A glutamine at the end of a helix, offering both a side chain to pack against and an amide for hydrogen bonds, marks this site on a DUF1330 domain-containing protein from Paenibacillus. The binder is an antibody Fv. All structures and binding outcomes here are computed predictions, not measurements.

Target sequence: MYICFAEYCITPEHRQAYLAYSAQVARQGESAPTIYEGTDQPNVFVELWTAPTEAEAEVIKQERLSEQSPWHRIKEWVEGGEAKVHVWTFRPISSAIPE

Starting Fv: VH: EVQLVESGGGLVQPGGSLRLSCAASGFLSKIPLLNWVRQAPGKGLEWVGEINKKGGTITTHYAESVKGRFTISRDDSKNSLYLQMNSLKTEDTAVYYCARPIIFPSYSSGSDQYMYPWGQGTTVTVSS VL: DIVMTQTPLSLSVTPGQPASISCKSSQSPFEEVLRLFINWVLQKPGQSPQRLIYEASNRDSGVPDRFSGSGSGTDFTLKISRVEAEDVGVYYCMQQLFLPTFGQGTKLEIK

Computed backbone of the complex, before any changes:
Amino acid sequence: MYICFAEYCITPEHRQAYLAYSAQVARQGESAPTIYEGTDQPNVFVELWTAPTEAEAEVIKQERLSEQSPWHRIKEWVEGGEAKVHVWTFRPISSAIPE
Amino acid sequence: EVQLVESGGGLVQPGGSLRLSCAASGFLSKIPLLNWVRQAPGKGLEWVGEINKKGGTITTHYAESVKGRFTISRDDSKNSLYLQMNSLKTEDTAVYYCARPIIFPSYSSGSDQYMYPWGQGTTVTVSS
Amino acid sequence: DIVMTQTPLSLSVTPGQPASISCKSSQSPFEEVLRLFINWVLQKPGQSPQRLIYEASNRDSGVPDRFSGSGSGTDFTLKISRVEAEDVGVYYCMQQLFLPTFGQGTKLEIK
Repeated sequence: MYICFAEYCITPEHRQAYLAYSAQVARQGESAPTIYEGTDQPNVFVELWTAPTEAEAEVIKQERLSEQSPWHRIKEWVEGGEAKVHVWTFRPISSAIPE
Repeated sequence: EVQLVESGGGLVQPGGSLRLSCAASGFLSKIPLLNWVRQAPGKGLEWVGEINKKGGTITTHYAESVKGRFTISRDDSKNSLYLQMNSLKTEDTAVYYCARPIIFPSYSSGSDQYMYPWGQGTTVTVSS
Repeated sequence: DIVMTQTPLSLSVTPGQPASISCKSSQSPFEEVLRLFINWVLQKPGQSPQRLIYEASNRDSGVPDRFSGSGSGTDFTLKISRVEAEDVGVYYCMQQLFLPTFGQGTKLEIK
């Protein structure tokens, strides 16, 4: 299982707007990430998107970075703006995991 | 590209039941959130309820005025949304619309498949 | 529930003149984001509703540019720069941030 990982810090004054917006976008979209908040880092959020292949994970990344994505608008609430929205894809490490 | 067409309306006595259908011309499986909205004669629009399908999980929510009497369901293999109405009251007399509550452009395949179409509606009359 | 209140409820306009419809939401902790979920819907006589404006200010495809939406916070406005006969009908604002709610509607007539 490949993943696309998006990470950013939401400014505290925009926390409620971000939570309301992301919940509605996730609810109304065909697909949605699982979102986590840092346990020791309030307002640091991670979007976890899953894909069966590397190519599909890369498509998710490109769509997530697209101005057409409703997720792209989240930058308006990110501390440091768009430059601080970090998006990466990751491959599974199957040989390191005992069955 | 999704067109929504309502059917199944008619005249029914108070206390009776009626099932409305909403047929989708596209893939209903690509539309997780769907609404029923109604309009009583000479009145404004009123939200009735929603059905949301994410993966294998279905959730529904209803307006207080219909909770416990109305049930929304869907069958994606038939591209259909349903509204089962039980214990009907005269206040339920209305034109019923199914609607896709799109907030923004969808990014699904087919580029701009995310229209916000209201169907033509189906009329339910509850009277003795 | 977020209550949407429209003014006026009825509007009679000479063709070619402007029209303006106000929509105000009840207060909530989510006013910063509300505008992104504001739609304007027109129901022409004998027709089903159709969306004109989404995200408070964006025109849907095929909507004439004489229609414009604006607003933020709790206050939203729909303007028609020059009313035409085809613009008659009932205009609703509505929010989709939470379970959808509609304004009461504004009936636009030509005088």

Numbering runs sequentially along each chain, not by an antibody scheme. Binder residues are labelled heavy or light, and unlabelled residues, such as that glutamine, Q28, are the target's. Each candidate is built on the template, the best design so far, beginning with the starting Fv.

Candidate 1 combines heavy K30->R, heavy I102->L and heavy S109->P. The lysine forms a salt bridge with E30, the isoleucine grazes Q28, and the serine has no steady partner. This is expected to be a poorer binder than the template. Arginine keeps the bridge and proline reaches Q68, but heavy I103 loses its backbone hydrogen bond to Q28, which may outweigh that gain.

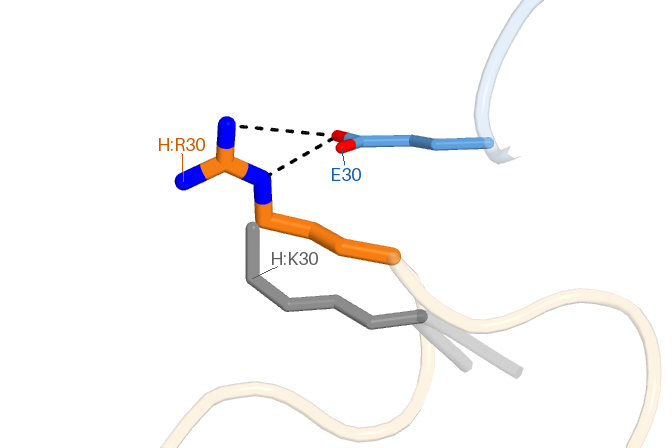
Heavy K30->R beside E30, with the old side chain gray, the new one orange and the target blue. In every panel, a dashed line is a polar contact in that particular model; the text counts only contacts that most of the models share.

Candidate 2 carries heavy Y107->I, heavy S108->D and light R35->E. Only the tyrosine has steady contacts, lying against Q68, S69 and P70. The predicted effect is to weaken binding. None of the new residues engages the target, so losing the ring's packing plausibly costs this template.

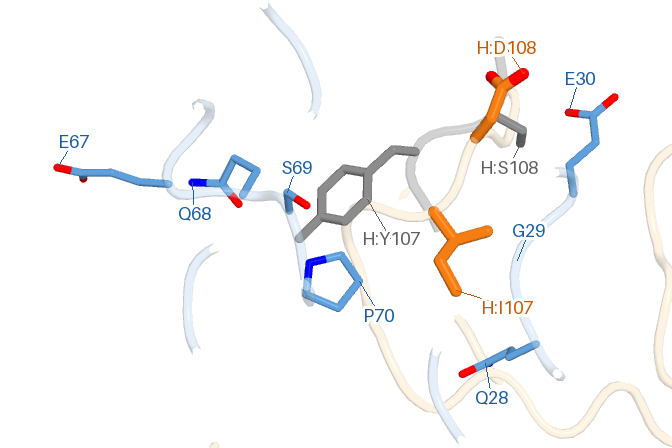
Heavy Y107->I and heavy S108->D near Q68, S69 and P70.

Candidate 3 makes heavy E50->N, heavy I102->P and light F98->R. The glutamate pairs with R27, while the other two brush Q28 and Q24, respectively. Set against the template, its predicted binding is far inferior. No reliable pose emerges, so the missing charge opposite R27 is only a suspect.

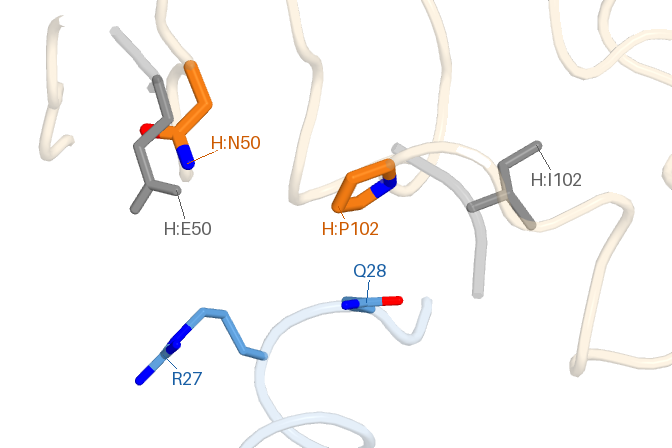
Heavy E50->N and heavy I102->P with R27 and Q28.

Candidate 4 alters CDR-H3 with heavy P101->L, heavy S109->P and heavy G110->N. Of the old residues, only the proline reaches the target, grazing Q28. These mutations are predicted to make a better binder, and this becomes the template. The new side chains add no steady contacts, but heavy I103 now meets Y21, heavy K54 meets R27 and light V33 meets Q16, while a few other contacts lapse. Moving a proline and replacing a glycine may reshape the loop favorably.

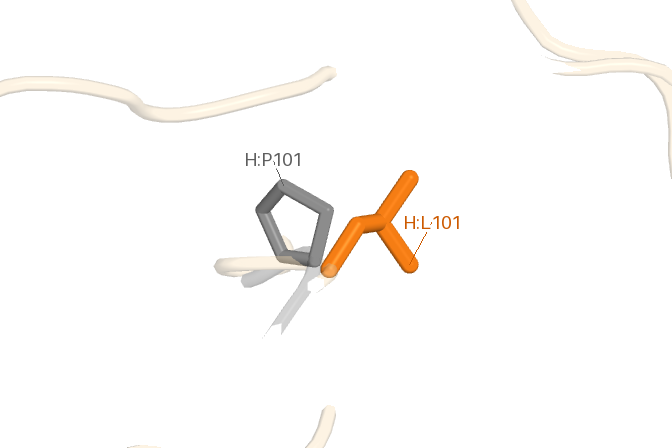
Heavy P101->L, with no target residue close enough to draw.

Candidate 5 changes CDR-L1 through light P29->L and light L36->A. The proline skims Q16, and the leucine rests on A17 and W77. The modelled complex seems more loosely bound. Alanine touches Y21 instead, and is probably too short to cover the leucine's nonpolar patch.

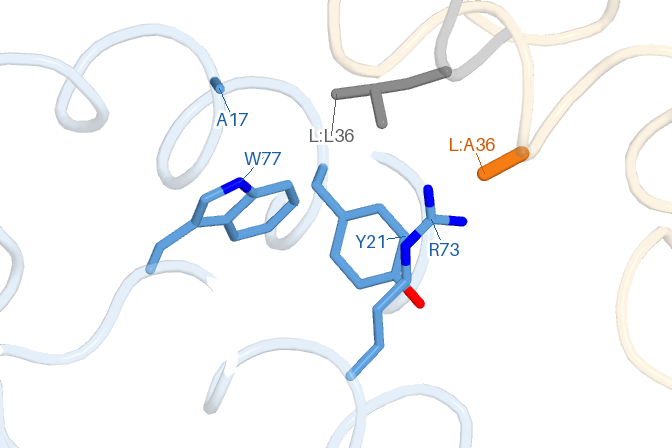
Light L36->A among A17, Y21, R73 and W77.

Candidate 6 brings heavy L101->P, heavy P109->A and light F30->D. The leucine brushes Q28, the phenylalanine brushes Q16, and the proline has no steady partner. This is predicted to be a poorer binder than the template. The new residues gain nothing, and packing on Y21, Q28 and P70 is lost elsewhere, perhaps because the earlier loop changes are partly undone.

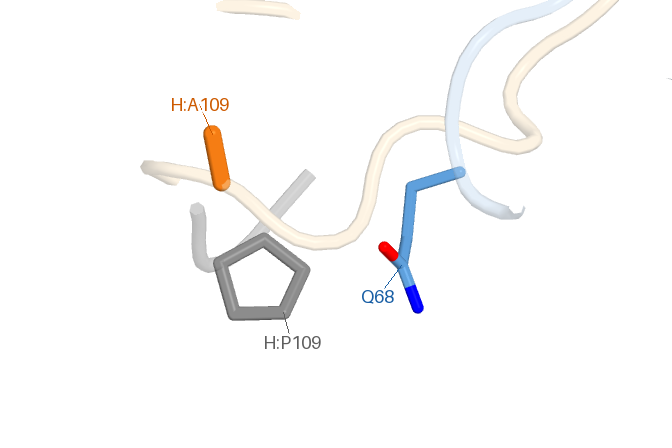
Heavy P109->A near Q68.

Candidate 7 pairs heavy L33->Q, where the CDR-H1 leucine lies against Q28, with heavy P109->A, away from steady contact. The expected effect is weaker binding. Glutamine hydrogen-bonds to Q28, but heavy I103 leaves Y21. The polar bond may not repay the lost packing, though the proline's removal could also matter.

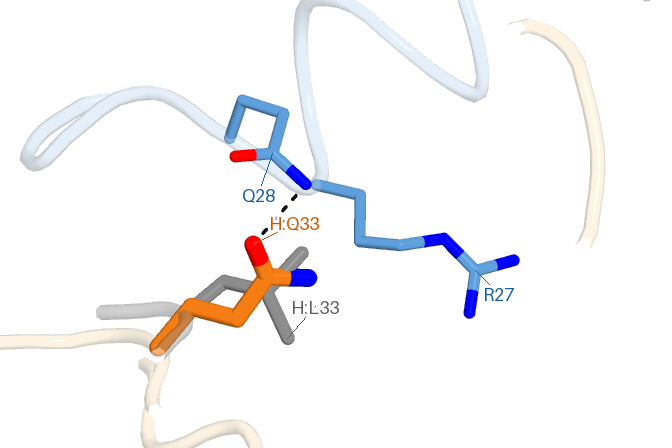
Heavy L33->Q beside R27 and Q28.

Candidate 8 contains heavy E50->P, heavy L101->I and light F37->H. The glutamate bridges to R27, the leucine grazes Q28, and the phenylalanine covers A20, Y21 and Q24. Its computed binding is far inferior to the template's. The Fv cannot be placed with confidence. Removing a salt bridge, putting proline in a strand and making the ring more polar could each contribute.

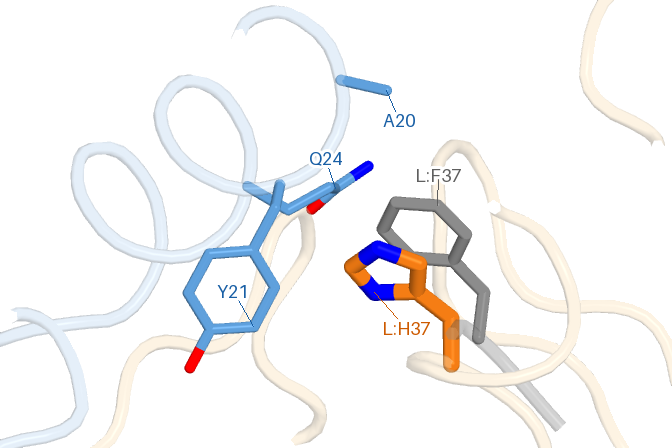
Light F37->H laid onto the template's pose, with A20, Y21 and Q24.

Candidate 9 has light E32->K and light F37->L, replacing a contact with Q16 and the ring over A20, Y21 and Q24. The pair is predicted to leave a poorer binder. Neither new residue holds a contact, and light Q96 loses its backbone hydrogen bond to Q24. Leucine probably lacks the breadth to cover this helix face.

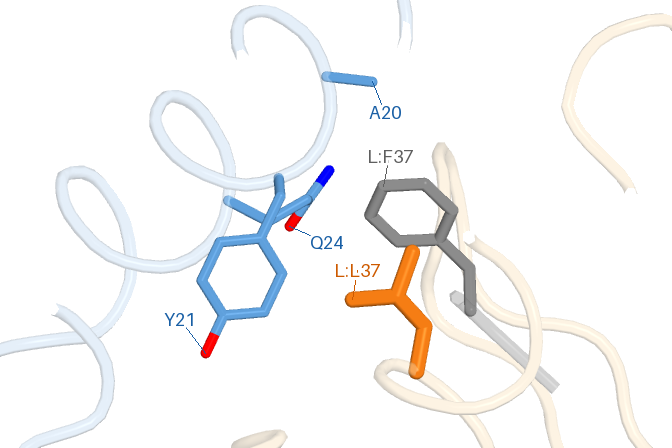
Light F37->L opposite A20, Y21 and Q24.

Candidate 10 joins heavy I103->L with light E32->Y. The isoleucine packs against Y21 and Q28 and bonds to Q28 through its backbone, while the glutamate touches Q16. The predicted complex seems less tightly bound. Tyrosine keeps Q16 and leucine keeps the bond, but its packing shifts to Q24, suggesting that side-chain branching matters here.

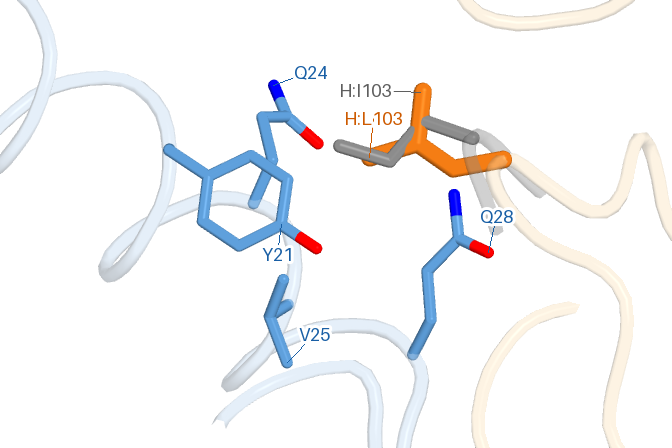
Heavy I103->L among Y21, Q24, V25 and Q28.

Candidate 11 introduces heavy I102->L and heavy Y107->K. In the present template, the isoleucine rests on Q28 and the tyrosine no longer has a steady contact. This is expected to be a better binder, and it becomes the template. Leucine stays on Q28, lysine brushes Q68, and heavy L101 gains a backbone hydrogen bond to Q28. That bond may explain the gain, though neither mutation can be credited alone.

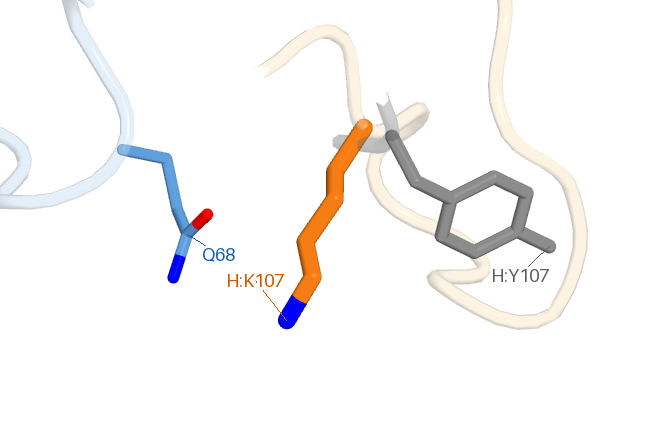
Heavy Y107->K near Q68.

Candidate 12 combines heavy L33->F, heavy R100->H and light L36->P. The heavy-chain leucine lies on R27 and Q28, the arginine bonds to the Q28 backbone, and the light-chain leucine covers A17 and W77. The predicted effect is to weaken binding greatly. There is no dependable pose to interpret, but disturbing three contact points together may be too much.

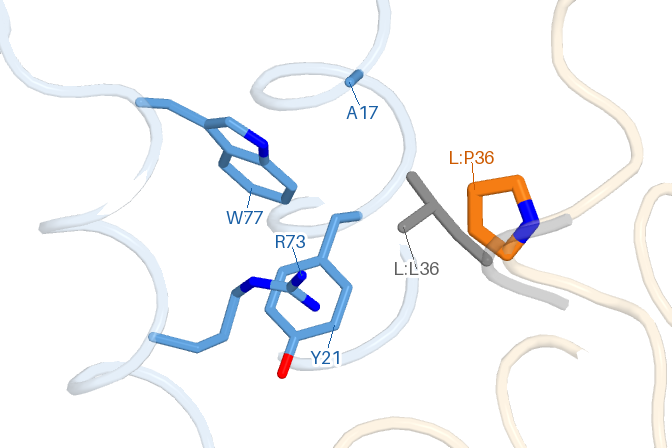
Light L36->P laid onto the template's pose, with A17, Y21, R73 and W77.

Candidate 13 makes heavy N52->W and light P29->S, at residues that only skim R27 and Q16, respectively. Its computed binding is indistinguishable from that of the template, which is retained. Tryptophan packs against R27 and bonds to its backbone, while serine makes no steady contact. The contacts do not explain why these additions bring no benefit.

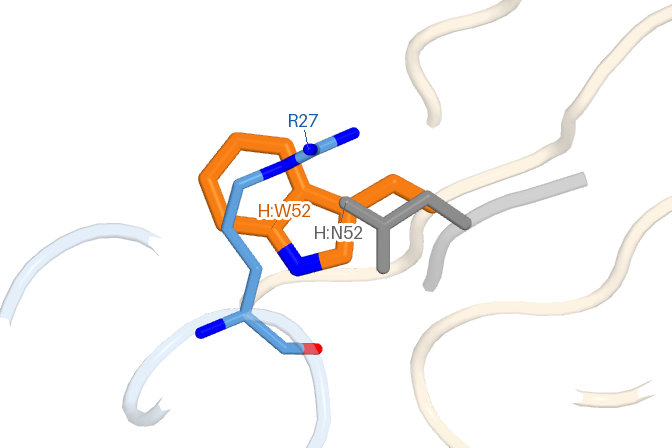
Heavy N52->W beside R27.

Candidate 14 carries heavy E50->D, at the partner of R27, and light F37->M, at the ring covering A20, Y21 and Q24. These are predicted to give a poorer binder. Aspartate preserves the salt bridge, but methionine holds only Q24. Reduced coverage of the helix is a plausible cause, although the shorter acid may contribute.

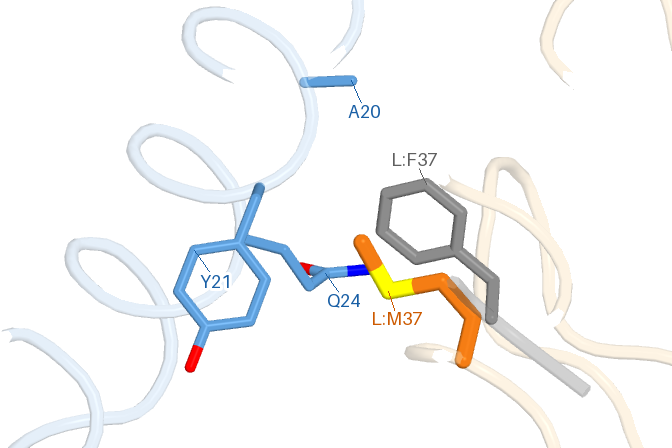
Light F37->M opposite A20, Y21 and Q24.

Candidate 15 contains heavy L102->V, heavy F104->V and light L36->R. Both heavy residues touch Q28, the phenylalanine also spans V25 and P70, and light L36 sits on A17 and W77. The modelled complex seems much more loosely bound. The valines retain only P70 and a glancing contact with Q28. Arginine reaches Y21 and pairs with E76, but also presses against the positive R73. Lost packing and repulsion probably outweigh the new attractions.

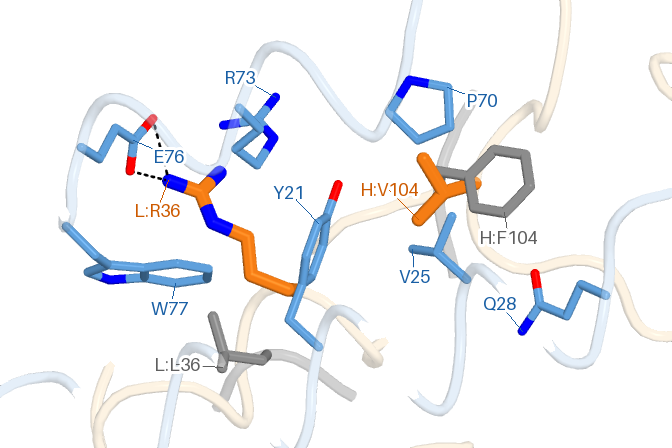
Light L36->R and heavy F104->V with V25, Q28, P70, R73, E76 and W77.

Candidate 16 brings heavy E50->D, heavy L102->V and heavy I103->F. The glutamate pairs with R27, the leucine touches Q28, and the isoleucine fits among Y21, Q24 and Q28. Against the template, predicted binding is far inferior. The bridge survives and phenylalanine adds V25, yet heavy positions 100, 101 and 103 all lose their hydrogen bonds to Q28. A bulkier ring beside a smaller neighbour may displace the loop.

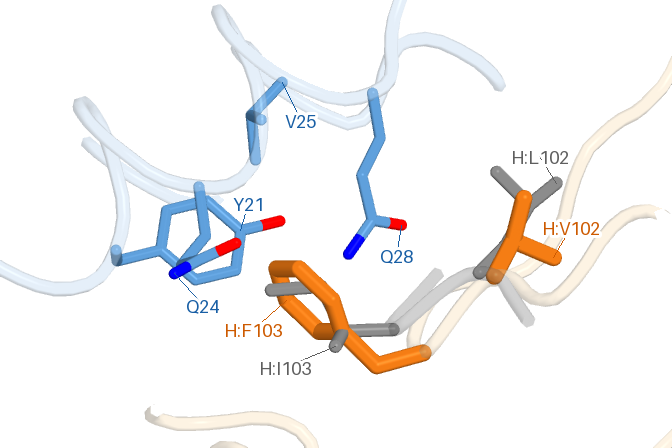
Heavy I103->F and heavy L102->V with Y21, Q24, V25 and Q28.

Candidate 17 pairs heavy L101->Q with light Q96->E, at residues whose backbones bond to Q28 and Q24, respectively. The mutations are predicted to leave a much poorer binder. The bond to Q24 persists, but heavy positions 100 to 102 lose their hold on Q28. Either side chain may help position the loop, even though its own target contact runs through the backbone.

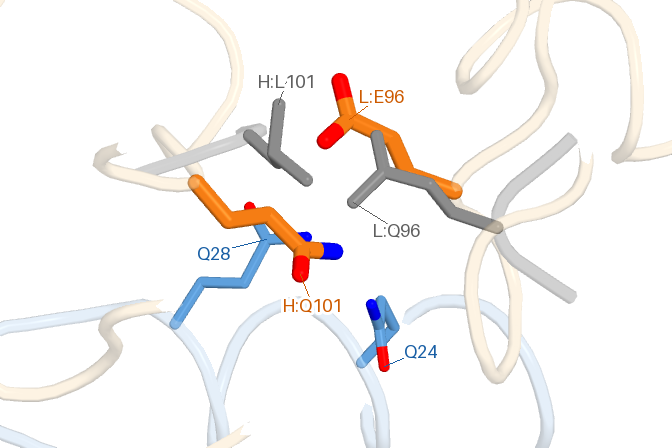
Light Q96->E and heavy L101->Q near Q24 and Q28.

Candidate 18 has heavy N52->R, light E32->A and light L36->P. The first two graze R27 and Q16, respectively, and the leucine covers A17 and W77. The computed complex seems more loosely bound. Arginine bonds to the R27 backbone but brings like charges together, alanine makes no steady contact, and proline trades A17 for Y21. Repulsion or a constrained CDR-L1 could be responsible.

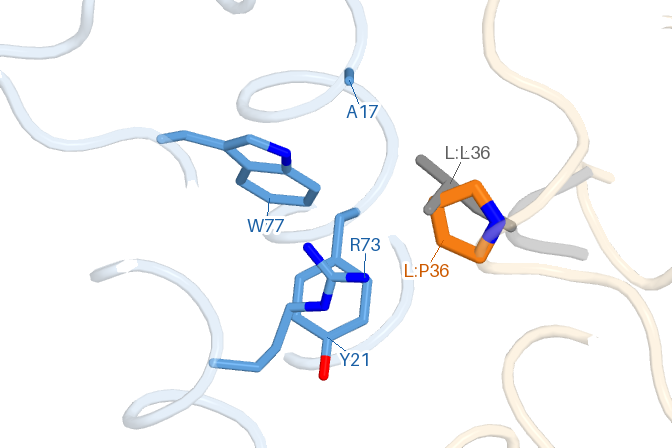
Light L36->P among A17, Y21, R73 and W77.

The best design is candidate 11, carrying heavy P101->L, heavy I102->L, heavy Y107->K, heavy S109->P and heavy G110->N, all in CDR-H3. It is predicted to bind far better than the starting Fv, with moderate confidence in its interface.

Final Fv: VH: EVQLVESGGGLVQPGGSLRLSCAASGFLSKIPLLNWVRQAPGKGLEWVGEINKKGGTITTHYAESVKGRFTISRDDSKNSLYLQMNSLKTEDTAVYYCARLLIFPSKSPNSDQYMYPWGQGTTVTVSS VL: DIVMTQTPLSLSVTPGQPASISCKSSQSPFEEVLRLFINWVLQKPGQSPQRLIYEASNRDSGVPDRFSGSGSGTDFTLKISRVEAEDVGVYYCMQQLFLPTFGQGTKLEIK

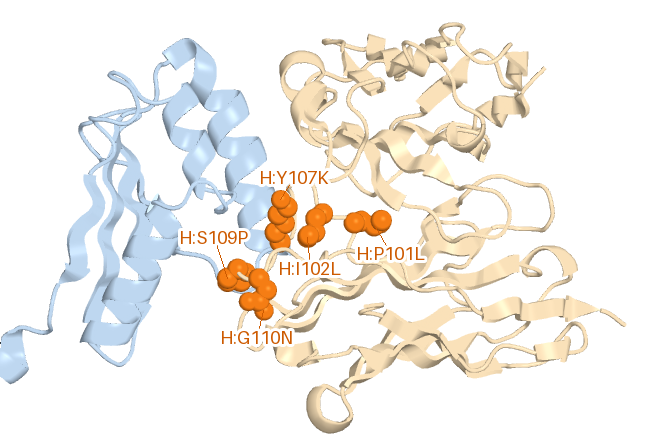
The whole final complex, with the target pale blue, the binder pale orange and side chains that differ from the start as orange spheres.

The predictions favor a binder that closes CDR-H3 around Q28, with hydrogen bonds from heavy R100 and the backbones of heavy L101 and heavy I103. Nonpolar side chains complete the fit: leucine at heavy 33 and 102 against Q28, isoleucine at heavy 103 against Y21 and Q24, and phenylalanine at heavy 104 across V25 and P70. Along the helix, they favor leucine at light 36 against A17 and W77, phenylalanine at light 37 over A20, Y21 and Q24, and a backbone bond from light Q96 to Q24. Two glutamates, heavy E50 and light E55, answer R27 and R73.

Because mutations come in groups, each preference is an inference. Taken together, the predictions disfavor shrinking the nonpolar contacts or making them polar, removing the acid opposite R27, placing positive charge beside R27 or R73, and adding bulk at the expense of the hydrogen bonds to Q28.